# Shaping a minibinder against a PfpI-family protease

The target is a PfpI-family intracellular protease from Ignicoccus: MRAVILVGPMVDEYEVVVPYSLFKAYGFEVDIASFKAGEEVVGKRGVKLELVPNKSFSELKADEYDAVIIAGGYAPDKVRRDENVKRFVREMYEKGKLVLSICHGGWVLISAGVAKGKKVTGSKGIWDDLRNAGAEPVDEPLVIDGNVVSVKTWREFDHLIKNFDKVLKAIKGTSG

The starting binder has 70 residues: MKIKVAEEDGDVMIQITDDNGKKLFIIIREEKSEDTAEVYLVSFEKGEVEVFDVPKEEIAEEVLKKAKKF

The binder lays its β-strands across the target's helices and loops. There the target offers nonpolar and aromatic side chains, including Y14, V17, V18, W154, F157 and I161, alongside the charged R45, R155 and D158. Nothing here is measured: every structure and binding effect is a computational prediction. Each variant is compared with its parent, the best design so far.

## The central strands

Binder I27 rests against target Y14 and W154. Is I27L good or bad for predicted binding?

Very bad. The variant has no reliable modelled placement on the target. Leucine matches isoleucine in size and greasiness, so branching probably matters, either for fitting these rings or for supporting the strand.

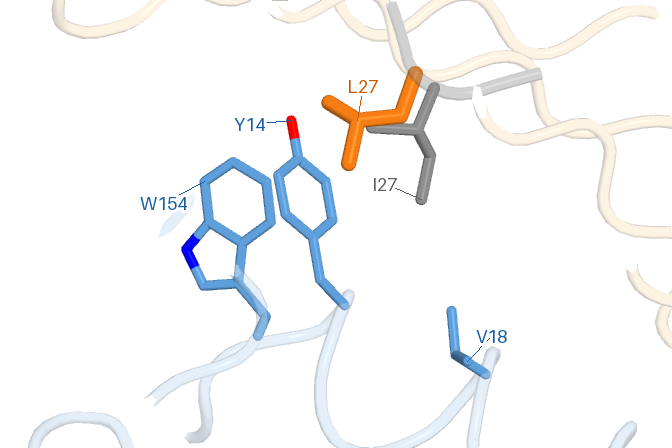
I27L beside target Y14, V18 and W154, with the old side chain gray, the new one orange and target residues blue. In every panel, a dashed line is a polar contact in that particular model; a bond that most other predictions lack is treated as absent in the text.

Binder Y40 contacts target F157 and I161 and hydrogen-bonds to the backbone of D158. Y40V: keep or toss?

Toss; predicted binding worsens sharply, and no convincing complex emerges. Valine suits a strand, but it presumably lacks the reach needed here and has no hydroxyl to offer.

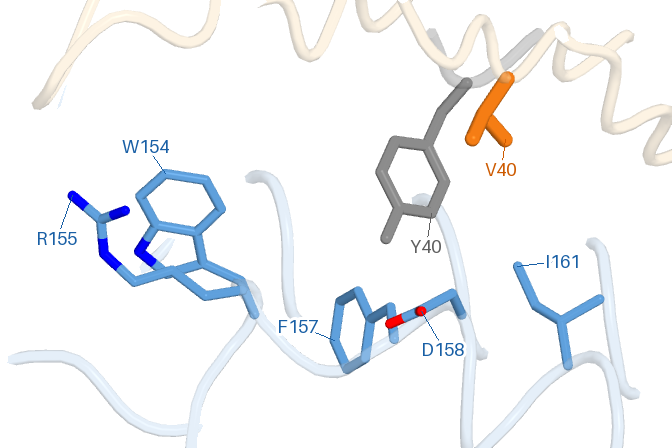
Y40V near target F157, D158 and I161.

Binder F25 covers target V17 and L49, while binder R29 lies along target W154 and R155, hydrogen-bonding to the latter's backbone. Should F25K+R29Q bind worse than the parent?

Yes, it is predicted to be far worse, with its position unresolved. A charge on the nonpolar patch or the loss of arginine's reach could each be responsible.

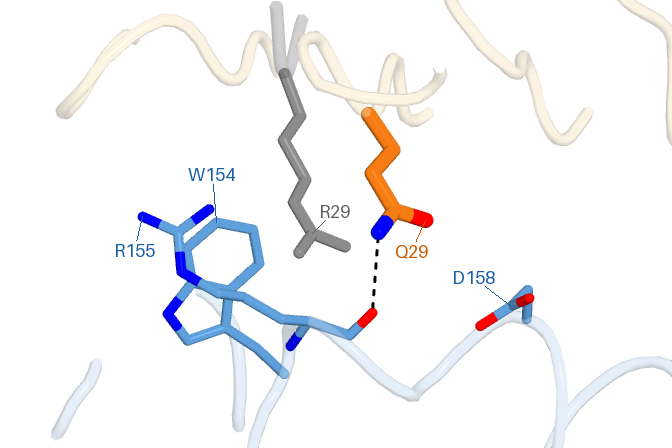
R29Q near target W154, R155 and D158.

Binder K23 only grazes target L49. Is K23L good or bad for binding?

The prediction is very bad, with no dependable binding arrangement. So faint a contact does not explain so large a loss.

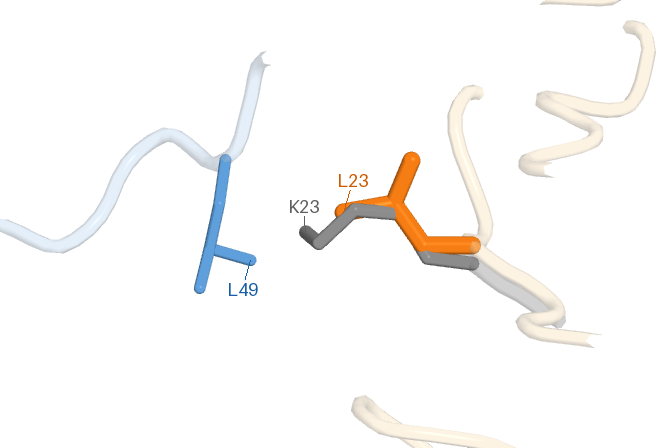
K23L beside target L49.

## The edge strand

Binder V49 nestles among target S21, L22 and I161. Do we keep or toss V49I?

Toss; computed binding worsens. The complex becomes uncertain, perhaps because this spot has little room for an extra methyl group.

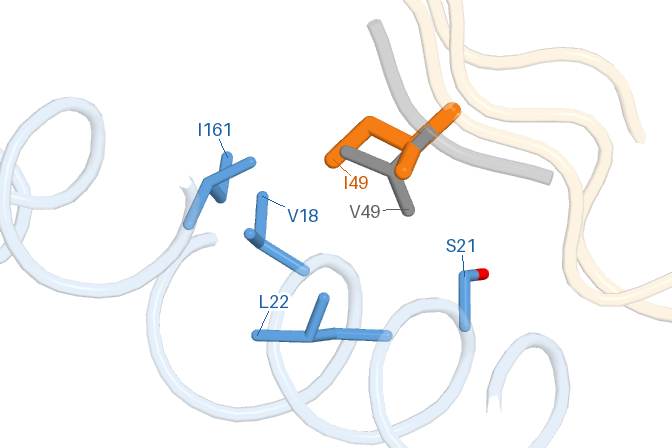
V49I among target V18, S21, L22 and I161.

Binder E48 just brushes target S21. Would you expect E48K to bind worse than the parent?

No, it is predicted to bind better, and it becomes the parent. The lysine also just brushes S21, while binder E31 loses its salt bridge to target R155. These contacts do not account for the gain, though the shift in overall charge might contribute.

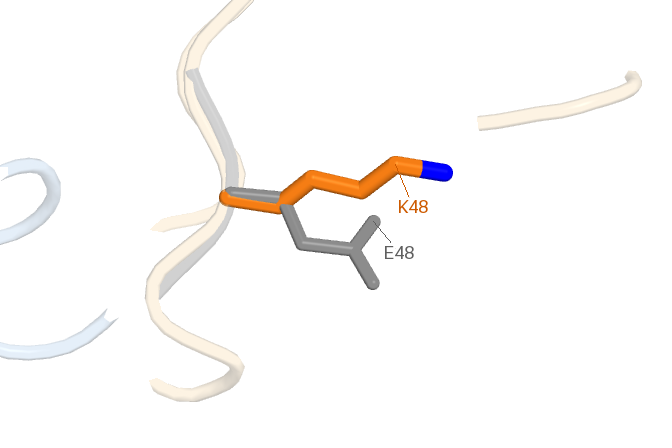
E48K, with no target residue close enough to be drawn.

## The sheet face and its charged rim

Binder R29 touches target W154 and R155 and bonds to the R155 backbone, despite the neighboring positive charges. Is R29K good or bad for binding?

Bad, by a wide predicted margin. Lysine keeps the W154 contact and the hydrogen bond, and even adds a salt bridge to target D158. But it no longer lies against R155, and binder V49 and V51 lose contact with target I161 and D158, respectively. Arginine's broad, flat tip may supply packing that a new salt bridge cannot replace.

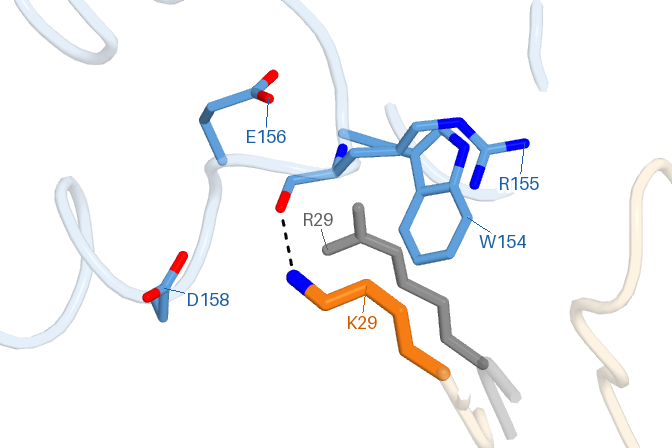
R29K near target W154, R155 and D158.

Binder E8 forms a salt bridge with target R45, and binder V42 sits on target V18. E8L+V42K: keep or toss?

Toss; modelled binding falls steeply, leaving no trustworthy placement. Pressing lysine against a nonpolar helix surface is a plausible cause, although neither mutation is tested alone.

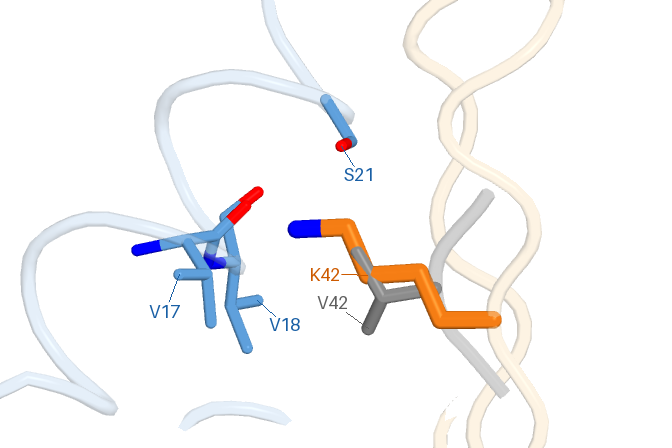
V42K near target V17, V18 and S21, with the variant laid onto the parent's pose.

Binder E8 pairs with target R45, while binder D11 touches target Y14 and W154 and pairs with R155. Should E8F+D11H bind worse than the parent?

No, it is predicted to bind far better, and both mutations join E48K in the parent. F8 leans on target R45, and H11 hydrogen-bonds to Y14 while touching both target rings. Binder E31 regains its salt bridge to target R155, though binder A6 leaves target V47. Ring packing and a hydrogen bond seem to outweigh the original salt bridges, which must compete with water, but the credit belongs to the pair.

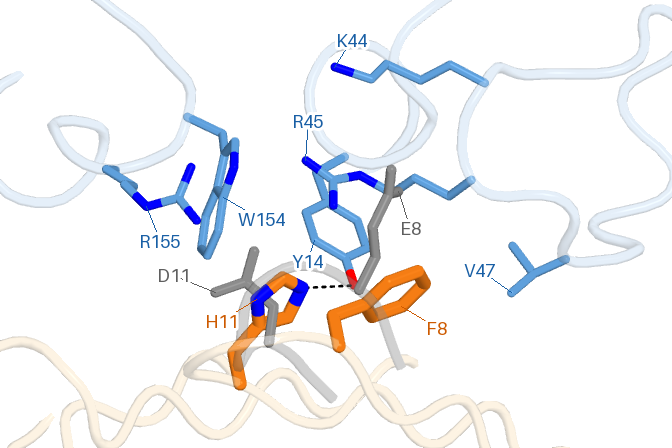
E8F+D11H near target Y14, R45, W154 and R155.

## The sheet edges and the adjoining loop

Binder K4 hydrogen-bonds to the backbone of target K48, and binder V49 meets target S21, L22 and I161. Is K4R+V49I good or bad for binding?

Very bad, according to the prediction. R4 forms a salt bridge with target E50, but gives up the backbone bond and approaches the positive charge of target K48. I49 retains only target I161. Binder V42 loses target V18, and binder V51 loses target D158 and I161. Isoleucine may wedge the sheet away, consistent with V49I alone, though K4R could add to the damage.

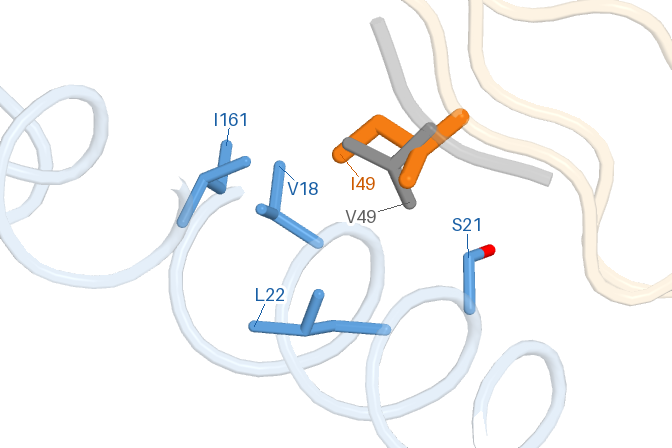
V49I beside target V18, S21, L22 and I161.

Binder F44, in a loop, contacts target V17 and Y20, and its backbone hydrogen-bonds to target S21. Do we keep or toss F44P?

Keep; predicted binding improves, and F44P is carried forward. Proline still touches V17 and Y20, but its backbone now bonds to target K24. Binder S43 loses its backbone bond to target S21, while binder G47 recovers a backbone-to-backbone bond with target A25 seen in the starting design. Proline's rigidity may hold the loop in a shape that suits this helix.

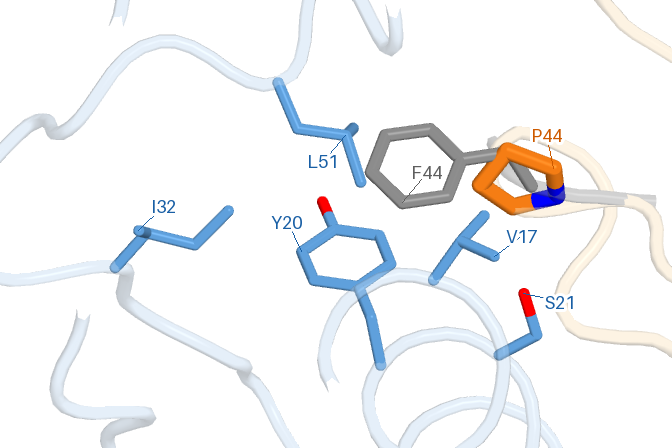
F44P near target V17, Y20 and S21.

## Around the target's aromatic rings

Binder R29 still stretches along target W154 and R155, bonded to the R155 backbone. Would you expect R29Y to bind worse than the parent?

Yes, far worse in the prediction, which finds no settled arrangement. Tyrosine is flat, and lysine was long and positive, yet neither substitutes. The site probably favors arginine's combination of shape and hydrogen-bond donors.

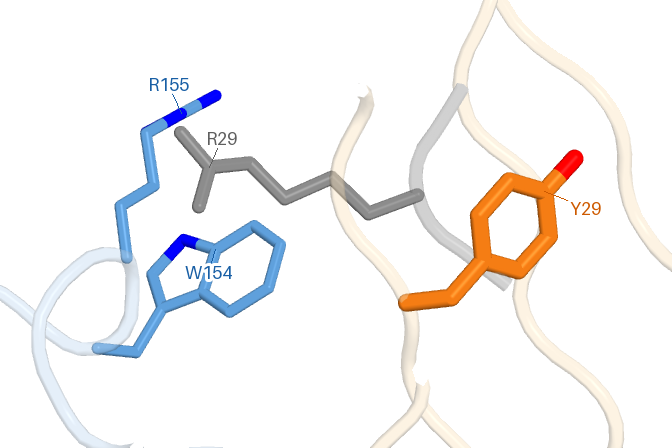
R29Y near target W154 and R155, with the variant laid onto the parent's pose.

Binder I27 spans target Y14 and W154, and binder E31 pairs with target R155. Is I27V+E31D good or bad for binding?

Bad, with a large computed loss. D31 keeps the salt bridge, but V27 reaches only Y14. Binder H11 loses its bond and packing with target Y14, and binder R29 comes off target W154. New contacts from binder F8, D9 and Y40 to target W154, R45 and D158, respectively, do not compensate. The two shorter side chains may together let the aromatic cluster slip.

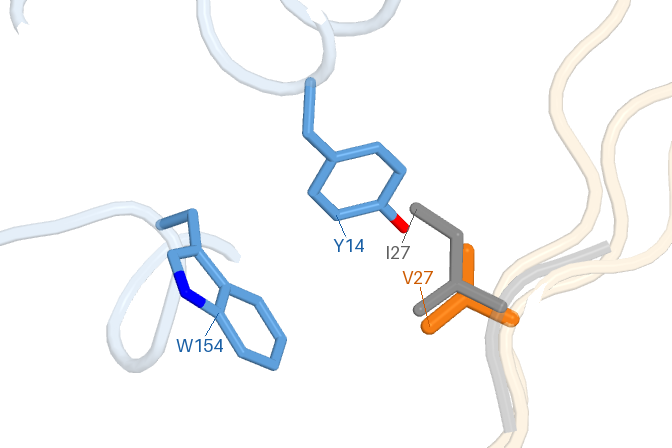
I27V beside target Y14 and W154.

Binder Y40 engages target F157, I161 and the D158 backbone, while binder S43 lightly touches target S21. Y40E+S43D: keep or toss?

Toss; binding is expected to be much weaker, and the binder's placement is uncertain. Losing the ring probably hurts, as with Y40V, and glutamate could also repel target D158. The share due to S43D is unknown.

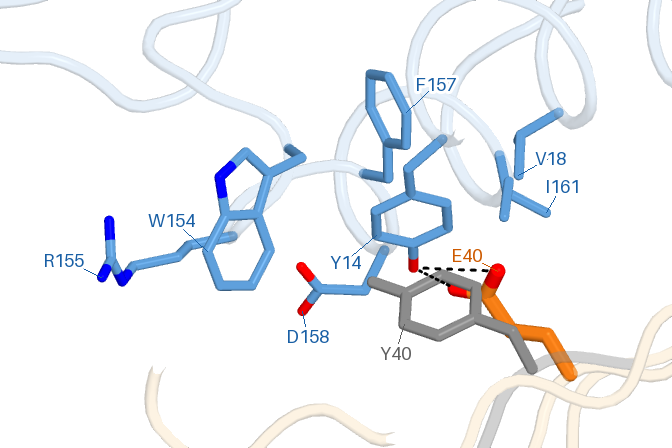
Y40E near target F157, D158 and I161.

Binder H11 bonds to target Y14 and touches both Y14 and W154, while binder R29 holds target W154 and R155. Should H11N+R29A bind worse than the parent?

Yes, predicted binding is far worse, with no well-defined complex. Alanine cannot reproduce arginine's contacts and asparagine lacks histidine's ring, so either mutation could contribute.

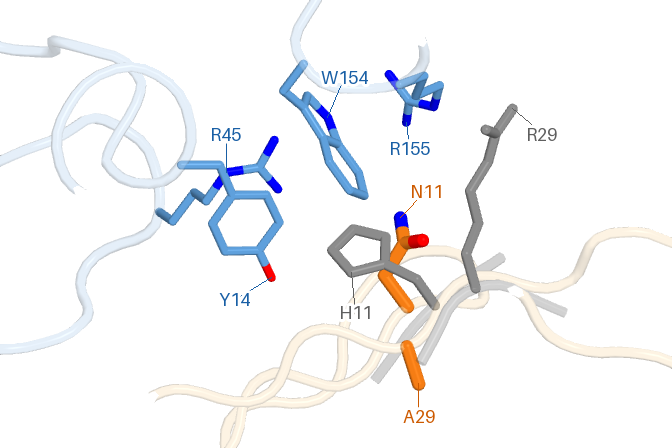
H11N+R29A near target Y14, R45, W154 and R155.

## The whole interface

The best design carries E8F+D11H+F44P+E48K. Its interface is modelled with confidence, and it is predicted to bind far better than the starting binder.

Its sequence is: MKIKVAEFDGHVMIQITDDNGKKLFIIIREEKSEDTAEVYLVSPEKGKVEVFDVPKEEIAEEVLKKAKKF

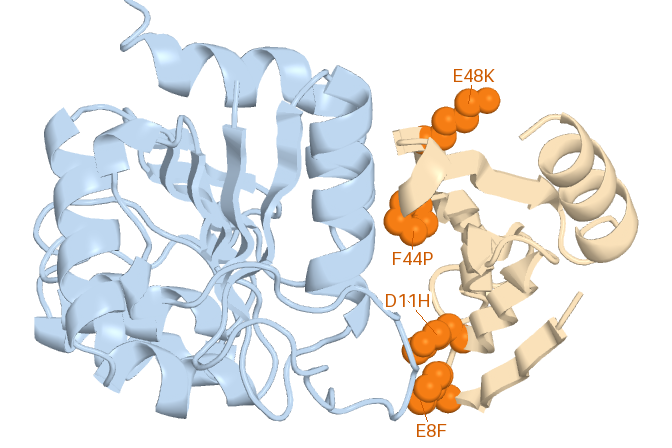
The final complex, with the target pale blue, the binder pale orange and side chains that differ from the start as orange spheres.

What does this target want from a binder? The predictions favor close packing around target Y14, W154 and R155, with isoleucine at binder position 27 and arginine at 29. Even leucine and lysine, their close relatives, fare poorly. Nearby, they favor binder F8 and H11 together over the two acidic residues, placing rings against target R45, Y14 and W154.

Along the target's helices, they favor tyrosine at binder position 40, reaching target F157, I161 and the D158 backbone, a compact valine at 49, and proline in the loop at 44. Binder M13, F25, V42 and V51 complete the nonpolar face, though none is tested alone. Lysine is favored at binder positions 23 and 48, for reasons their light contacts leave open.

The predictions argue against shortening the central side chains, enlarging binder V49 and, on the evidence of paired mutations, putting charges on the nonpolar face. They also warn against trading close packing for an extra salt bridge.